Designing an antibody Fv against a NIPSNAP domain-containing protein

The starting design was an antibody Fv of 237 residues, modelled against a NIPSNAP domain-containing protein from Pseudoxanthomonas. All structures and changes in binding described here were computed, and none was measured.

Target sequence: MTITARFTYRIQPGRMDEFVAKLKAAADARFNSAVMPQAFRFYVDALPGQDADIVILDIDYASLADFGARTDFEQNNPEWAALWGPQPDAPEQLLGVDILKSINPFA

Starting design: VH: QVQLQESGPGLVKPSETLSLTCTVSGYSISDSPGLGWIRQPPGKGLEWIGSIEVSGSTEYNPSLKTRVTISVDTSKNQFSLKLSSVTAADTAVYYCARGQRAEVDGVMRTNYVLDIWGQGTMVTVSS VL: QSALTQPPSASGSPGQSVTISCTGTSSDIGRYNGVSWYQQHPGKAPKLMIYEVSERPSGVPDRFSGSKSGNTASLTVSGLQAEDEADYYCSSSKNGMTIVFGGGTKLTVL

Predicted structure:
Amino acid sequence: MTITARFTYRIQPGRMDEFVAKLKAAADARFNSAVMPQAFRFYVDALPGQDADIVILDIDYASLADFGARTDFEQNNPEWAALWGPQPDAPEQLLGVDILKSINPFA
Amino acid sequence: QVQLQESGPGLVKPSETLSLTCTVSGYSISDSPGLGWIRQPPGKGLEWIGSIEVSGSTEYNPSLKTRVTISVDTSKNQFSLKLSSVTAADTAVYYCARGQRAEVDGVMRTNYVLDIWGQGTMVTVSS
Amino acid sequence: QSALTQPPSASGSPGQSVTISCTGTSSDIGRYNGVSWYQQHPGKAPKLMIYEVSERPSGVPDRFSGSKSGNTASLTVSGLQAEDEADYYCSSSKNGMTIVFGGGTKLTVL
Repeated sequence: MTITARFTYRIQPGRMDEFVAKLKAAADARFNSAVMPQAFRFYVDALPGQDADIVILDIDYASLADFGARTDFEQNNPEWAALWGPQPDAPEQLLGVDILKSINPFA
Repeated sequence: QVQLQESGPGLVKPSETLSLTCTVSGYSISDSPGLGWIRQPPGKGLEWIGSIEVSGSTEYNPSLKTRVTISVDTSKNQFSLKLSSVTAADTAVYYCARGQRAEVDGVMRTNYVLDIWGQGTMVTVSS
Repeated sequence: QSALTQPPSASGSPGQSVTISCTGTSSDIGRYNGVSWYQQHPGKAPKLMIYEVSERPSGVPDRFSGSKSGNTASLTVSGLQAEDEADYYCSSSKNGMTIVFGGGTKLTVL
């Protein structure tokens, strides 16, 4: 059963390129672990207005157990913490995380 | 146009080090994730040797890991392969190929794909 | 050593369909969609025909299709043509840059 972790960020004005660089750094093979997510999706507003600085990152996992195993790897990796840990001048502000499972109400 | 070209000596003596270079043109390797080295002995199948990202992060085939080193030189837009202590069993066509995470309809996948290959270079190990 | 099993050969007549199998395990093909197929003509470099189980790169005709069920991926070549005579390799990637190839299948057009 696939799990989606949805990360919602606000990006500081003019700093989208800096955030994109962080996303690219996070995708480097140095952060590969025995259990990996299956997919990543990135969203911005299609019709930007007052919320033009919001970015959504969806990460898919094969199961809740896989999400947990990957999260443990990330929390125990000092380089990951240096990249994503609390930073007062980061280009992004994490607004929320939702852990979602897909359902089919029409099945 | 993106191209990869293998180069190096076509003949290597047993026990010496096989050394190859993959020269990338049509893009800067600082902007793209990685590269794989693959070999194919005459009349045989493909064997993945190892892969590298421009950060220097590597993965090697366990059967070759003790003898192989893959490296990158961003200033020359090149990757290199060194395989030590060669024998006749290392005679093969050697390919480099660009490795990228797959993308499907705007969705990035975890898995790497070898989407662009060099022409290959034959290396013979002979006394 | 290969962890992926392919039949050593396959054949079909022009206009027919041929399916080539690639069997792995529940830890690779059964879990991840990192399955690719490569076509190789004699003396040429491999060419990517299918990635992510079923996706075709630009320029690959839609008569090449891929699928998987359980731990087995399949490449189907429909409307078989003489130029489809080649070696076909599957590959699997499960965590980052590690890639495993199948042993290859020689496709003969009769």

Binder residues carry H: for the heavy chain or L: for the light chain, and target residues have no prefix. Numbering runs sequentially along each chain, without an antibody numbering scheme.

The Fv sat over a target loop and the strand following it. In CDR-H2, H:Glu53, H:Ser55 and H:Ser57 gathered around Asp28, Ala29 and Arg30 of the loop. CDR-H3 ran along the strand, where H:Met108 and H:Thr110 paired their backbones with Phe40 and Gln38, and H:Val107 lay against Arg41. H:Arg101 hydrogen-bonded to the backbone of Ala27. From the light chain, L:Arg31 formed a salt bridge with Asp66 on a helix, and L:Met97 rested on Ala29. Each trial edited the parent sequence, meaning the best design up to that point.

Trial 1. H:Val54Glu was predicted to leave binding essentially unchanged. Neither valine nor glutamate made lasting contact with the target from this CDR-H2 position, so the new charge apparently had little to act on. The parent sequence stayed the same.

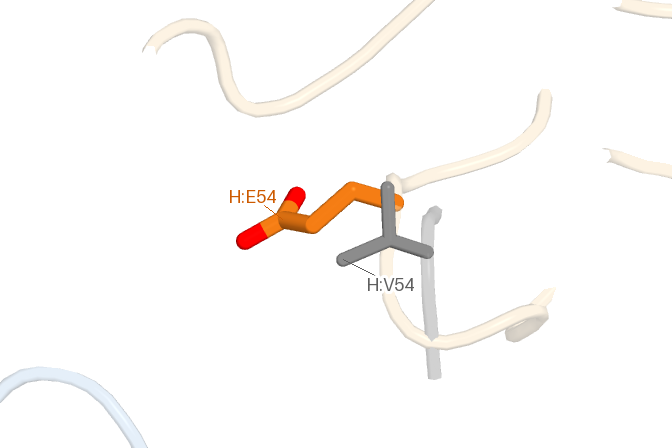
H:Val54Glu, with no target residue near enough to draw; close-ups show old side chains in gray, new ones in orange and target residues in blue. In every panel, a dashed line is a polar contact in that particular model; the description keeps to bonds found in a majority of the models.

Trial 2. H:Ser55Arg/H:Arg101Ser was predicted to weaken binding. The serine had hydrogen-bonded to Asp28 and the arginine to the Ala27 backbone, but the variant could not be placed reliably on the target. An arginine near Asp28 looks attractive by charge, yet may be too long to replace a close serine contact. Either edit could have been responsible, and neither was kept.

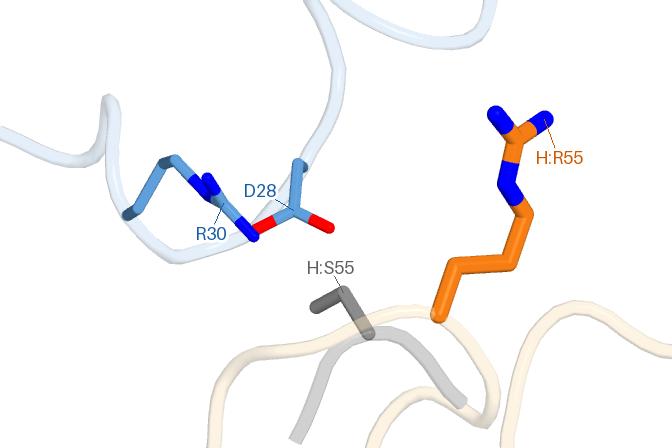
H:Ser55Arg beside Asp28 and Arg30.

Trial 3. H:Thr110Lys was computed to be unfavorable and was dropped. This CDR-H3 threonine had leaned on Met36 and hydrogen-bonded to the backbones of Pro37 and Gln38. The lysine variant gave no dependable pose. A long, charged side chain probably fits poorly where a compact hydroxyl-bearing one sits against the target's main chain.

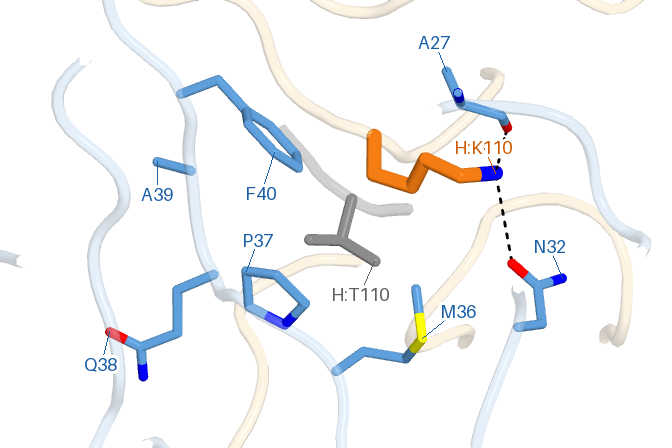
H:Thr110Lys with the target stretch from Met36 to Phe40.

Trial 4. With H:Ser57Asn, the Fv was predicted to bind worse, and the edit was discarded. The serine had hydrogen-bonded to Asp28 and the Arg30 backbone while touching Ala29. Asparagine can also form hydrogen bonds, but its variant had no well-defined placement, suggesting that size and geometry mattered as well as polarity.

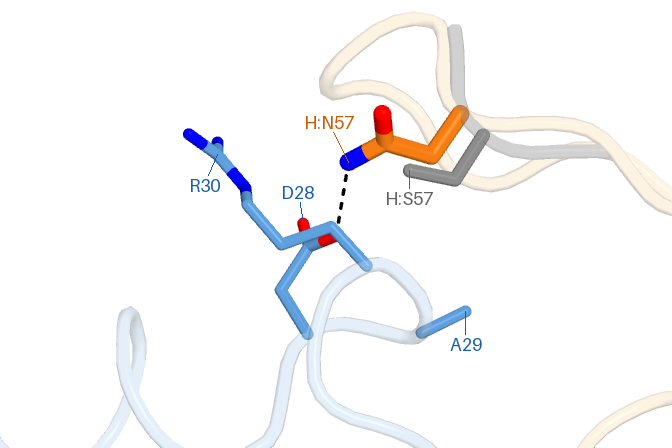
H:Ser57Asn near Asp28, Ala29 and Arg30.

Trial 5. H:Val107Ser was predicted to strengthen binding greatly. Valine had only pressed against Arg41, whereas serine kept that contact and added a hydrogen bond. A hydroxyl plausibly suits the polar end of an arginine better than methyl groups do. Elsewhere, H:Thr110 shifted its packing from Met36 to Pro37, and L:Tyr32 gained a hydrogen bond to the Met36 backbone. This variant became the parent sequence.

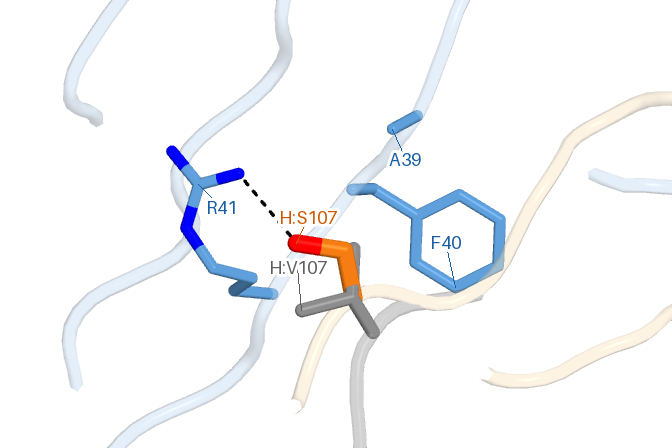
H:Val107Ser alongside Ala39, Phe40 and Arg41.

Trial 6. H:Glu53Val/H:Gly106Trp/L:Met97Ile was predicted to destabilize the complex severely. The glutamate had contacted Asp28 and hydrogen-bonded to the Ala29 backbone, the glycine had grazed Arg41, and the methionine had rested on Ala29. No reliable pose emerged. Losing a polar contact and adding bulk in CDR-H3 were both plausible causes, but could not be separated. All three edits were rejected.

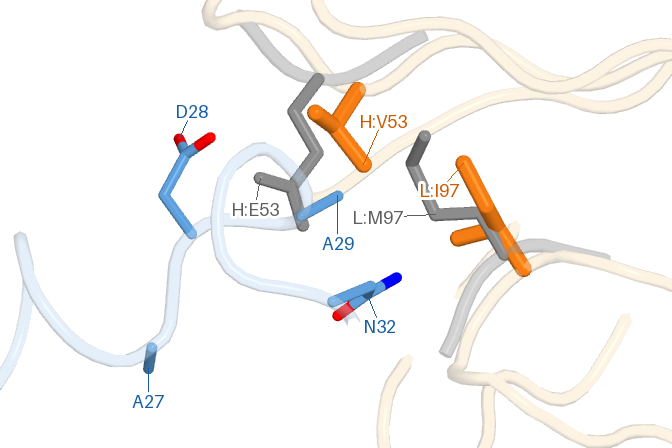
H:Glu53Val and L:Met97Ile around Ala27, Asp28, Ala29 and Asn32.

Trial 7. H:Ser55Arg/H:Ser107Tyr was predicted to bind far worse and was not retained. It replaced the serines that hydrogen-bonded to Asp28 and Arg41 with much larger residues, and the variant's position on the target was uncertain. Tyrosine keeps a hydroxyl but holds it much farther out. Its own effect remained unknown, because H:Ser55Arg, also present in trial 2, came with it.

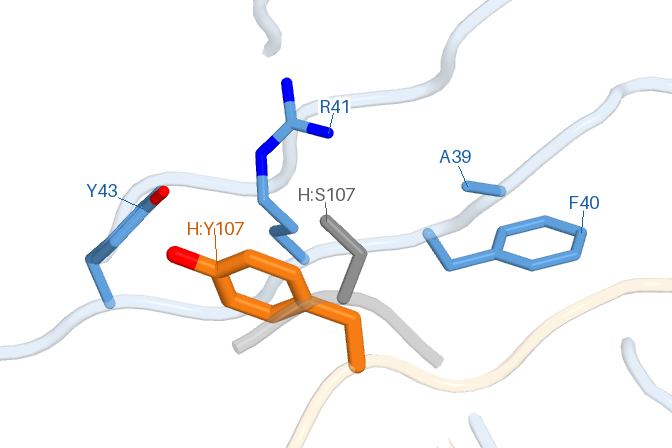
H:Ser107Tyr near Ala39, Phe40, Arg41 and Tyr43.

Trial 8. H:Glu59Asp/L:Ser93Arg was computed to be favorable. In CDR-H2, the shorter aspartate hydrogen-bonded to Asn32, which glutamate had only brushed. In CDR-L3, arginine reached Met36, where serine had made no regular contact. L:Gly96 also gained a backbone pairing with Ala34, while L:Asn95 lost its bond to Asn32 and L:Met97 left Ala29. The pair seemed to improve the fit along the loop, though neither edit could be credited alone. Both entered the parent sequence.

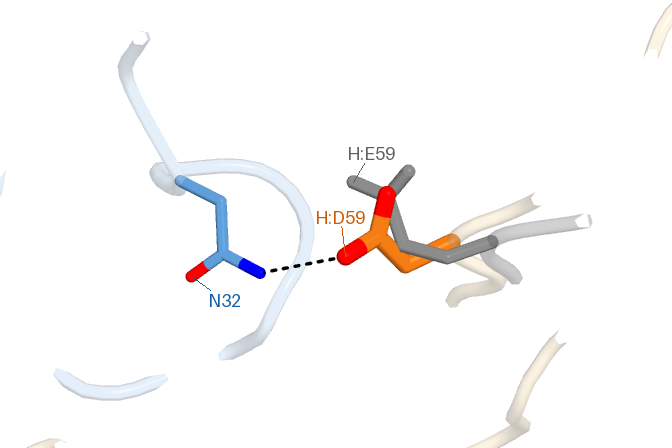
H:Glu59Asp next to Asn32.

Trial 9. For H:Arg101Met/H:Met108Ile/L:Arg31Gly, the prediction was much weaker binding. H:Met101 lay against Phe40 instead of bonding to Ala27, and H:Ile108 preserved the backbone pairing and packing with Phe40. L:Gly31 gave up the arginine's contacts with Asp66 and Gln38. The contacts of L:Tyr32 with Met36 and L:Gly96 with Ala34 also disappeared, suggesting a broad loosening of the light chain's hold. The parent sequence was unchanged.

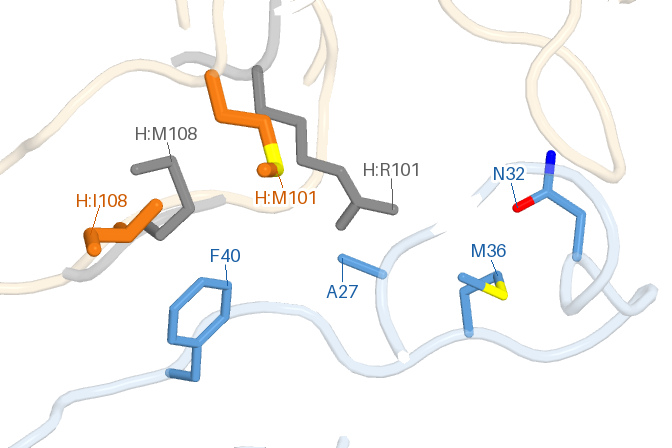
H:Met108Ile and H:Arg101Met with Ala27, Asn32, Met36 and Phe40.

Trial 10. L:Arg31Gly alone was predicted to weaken binding. Glycine kept the backbone hydrogen bond to Gln38, but had no side chain to pack against Asp66 or form the salt bridge. That loss was the likely cost, and the CDR-L1 arginine stayed.

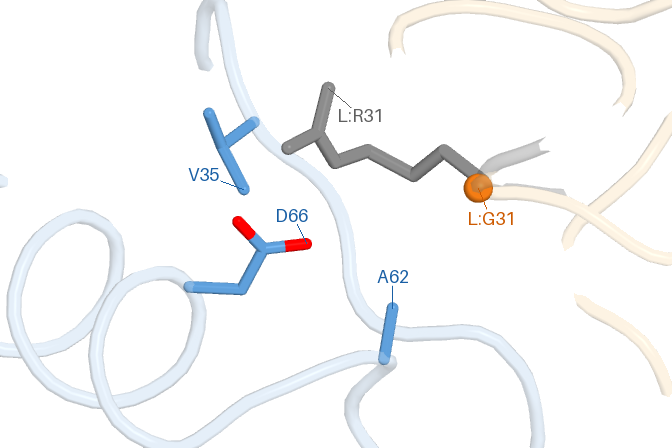
L:Arg31Gly near Val35, Ala62 and Asp66.

Trial 11. H:Arg101Met/H:Met108Ile was computed to be unfavorable. Methionine again traded the Ala27 hydrogen bond for contact with Phe40, while isoleucine held its backbone pairing and touched both Phe40 and Phe42. The extra nonpolar contact apparently did not compensate for what was lost in this setting, and the pair was set aside. With trial 10, this showed that both parts of trial 9 carried a predicted cost.

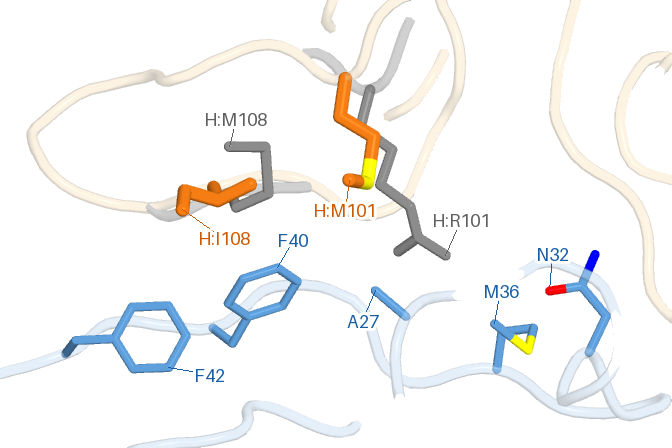
H:Met108Ile and H:Arg101Met among Ala27, Asn32, Met36, Phe40 and Phe42.

Trial 12. H:Glu53Ala was predicted to weaken binding sharply and was rejected. The glutamate lay close to the similarly charged Asp28, so removing it might have seemed helpful. However, alanine lost the hydrogen bond to the Ala29 backbone and scarcely reached either residue, and L:Tyr32 stopped packing against Met36. The glutamate's contacts probably outweighed any repulsion.

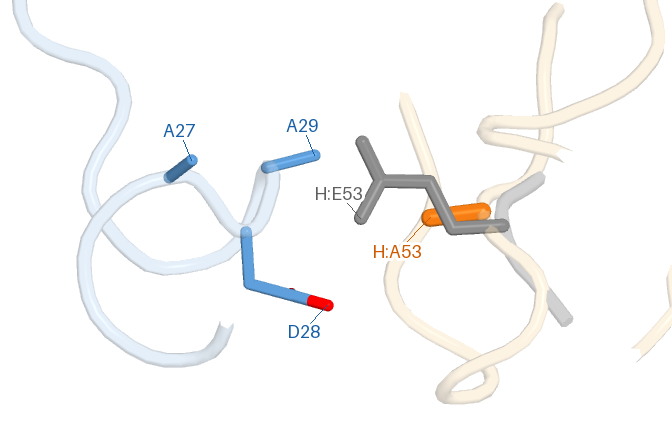
H:Glu53Ala facing Ala27, Asp28 and Ala29.

Trial 13. L:Thr98Ala was predicted to destabilize the complex. This CDR-L3 threonine had only skimmed Asn32, so its direct contact explained little. With alanine, L:Tyr32 lost Met36 and L:Arg31 lost its bond to Gln38, while H:Ser57, H:Thr110 and L:Met97 regained contacts from the starting design. The threonine may have helped position the light-chain loops, and it was retained.

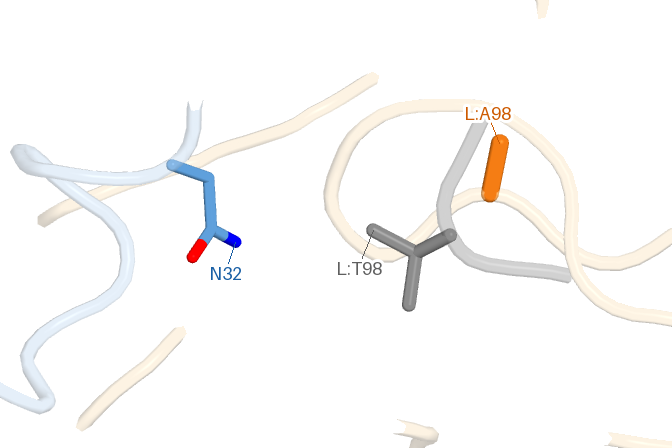
L:Thr98Ala near Asn32.

Trial 14. The H:Glu53Ala/L:Ile99Tyr variant was predicted to bind much worse. Alanine again made only marginal contact with Asp28 and Ala29, and neither residue at L:99 engaged the target consistently. H:Ser57 gained contact with Arg30, but L:Tyr32 lost its hold on Met36. Given trial 12, the missing glutamate could account for the outcome. Neither edit was carried forward.

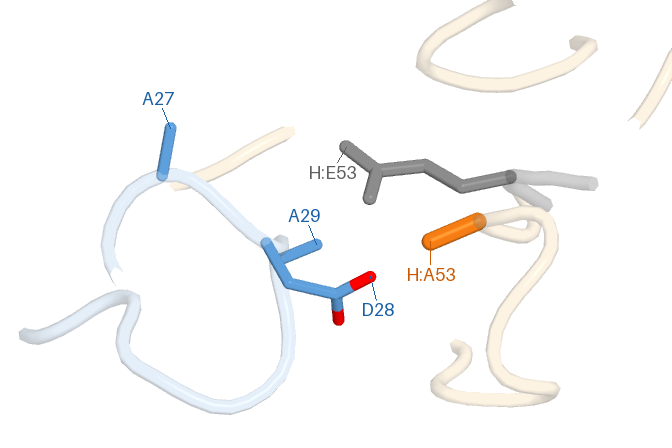
H:Glu53Ala with Ala27, Asp28 and Ala29.

Trial 15. H:Arg109Pro/L:Arg31Phe/L:Tyr32Asp was computed to be highly unfavorable and was discarded. It removed the side chains contacting Asp66 and Met36, and left the variant without a trustworthy pose. H:Arg109 had only brushed Gln38 and Ala39, but proline there might distort the backbone between two strand-pairing residues. The share of each edit was unresolved.

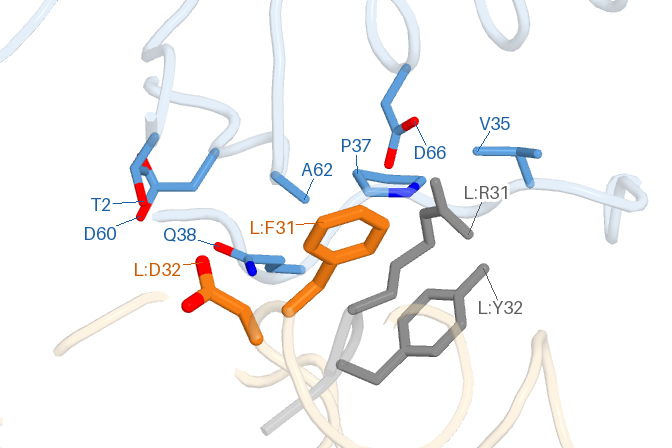
L:Arg31Phe and L:Tyr32Asp laid onto the parent sequence's pose, near Val35, Pro37, Gln38 and Asp66.

Trial 16. H:Gly34Leu/H:Arg101Met/H:Met108Ile was predicted to stabilize the complex. H:Met101 gave up the Ala27 bond and had no lasting target contact, while H:Ile108 kept its backbone pairing with Phe40 and packed against Phe42 instead. The variant differed from trial 11 only by H:Gly34Leu, so that CDR-H1 edit reversed the outcome in this background. Neither glycine nor leucine steadily touched the target, so the effect was probably indirect, perhaps through support of the neighboring loops. All three edits joined the parent sequence.

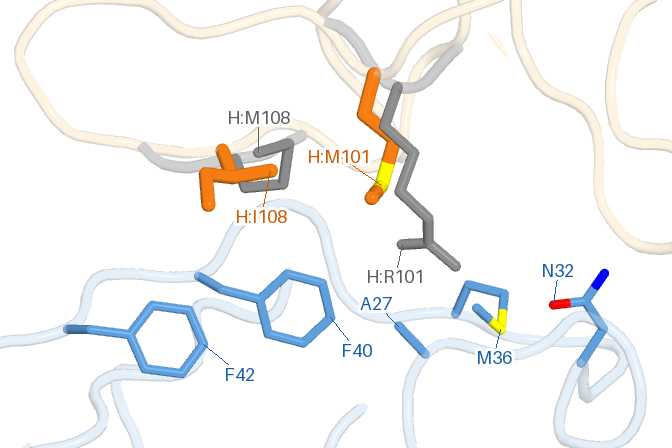
H:Met108Ile and H:Arg101Met near Ala27, Asn32, Met36, Phe40 and Phe42.

Trial 17. H:Glu53His/L:Tyr32Trp/L:Gly96Tyr was predicted to weaken binding substantially. Histidine touched Asp28 but lost the Ala29 hydrogen bond. Tryptophan hardly reached Met36, losing the tyrosine's bond to its backbone. L:Tyr96 lay against Ala34 and Met36 without the glycine's backbone pairing. L:Arg31 and L:Arg93 also lost packing against Asp66 and Met36, respectively. Together, the rings seemed poor substitutes for hydrogen bonds to the target's main chain, and none was kept.

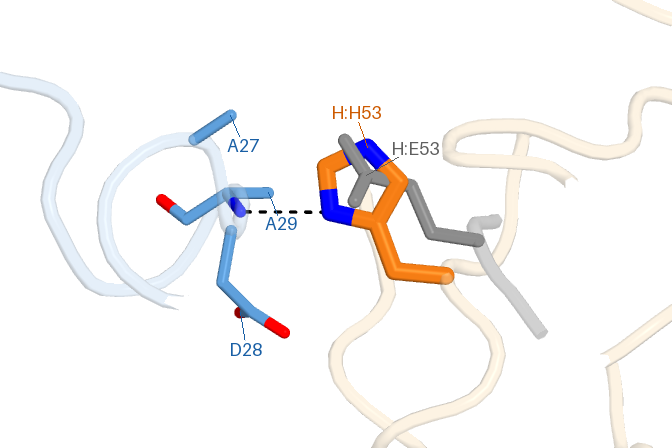
H:Glu53His beside Ala27, Asp28 and Ala29.

The best design overall came from trial 16 and carried H:Gly34Leu/H:Glu59Asp/H:Arg101Met/H:Val107Ser/H:Met108Ile/L:Ser93Arg. It was predicted to bind far better than the starting design, and its interface was modelled with confidence.

Final design: VH: QVQLQESGPGLVKPSETLSLTCTVSGYSISDSPLLGWIRQPPGKGLEWIGSIEVSGSTDYNPSLKTRVTISVDTSKNQFSLKLSSVTAADTAVYYCARGQMAEVDGSIRTNYVLDIWGQGTMVTVSS VL: QSALTQPPSASGSPGQSVTISCTGTSSDIGRYNGVSWYQQHPGKAPKLMIYEVSERPSGVPDRFSGSKSGNTASLTVSGLQAEDEADYYCSSRKNGMTIVFGGGTKLTVL

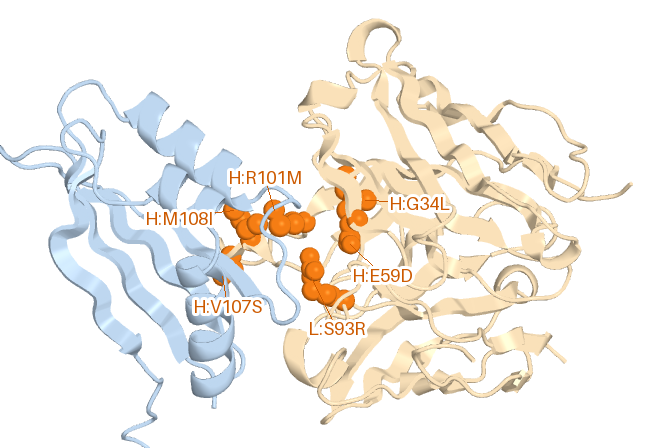
The final complex, with the target in pale blue, the binder in pale orange and side chains that differ from the start as orange spheres.

Against this target, the predictions favor a binder that hydrogen-bonds to exposed backbone along the loop and strand. At Asp28 and Ala29, they favor glutamate at H:53 despite the nearby negative charge, with small serines at H:55 and H:57. Along the strand, they favor serine at H:107 for Arg41, a nonpolar residue at H:108 whose backbone pairs with Phe40, and threonine at H:110 for Pro37 and Gln38. On the light chain, the preferred design has arginine at L:31 for Asp66, tyrosine at L:32 and arginine at L:93 against Met36, glycine at L:96 pairing with Ala34, and threonine at L:98. Leucine at H:34 was favored together with H:Met101 and H:Ile108, a pair predicted to weaken binding without it. The predictions argue against enlarging the small polar contact residues, removing the salt bridge, or exchanging hydrogen bonds to the target's backbone for bulky packing.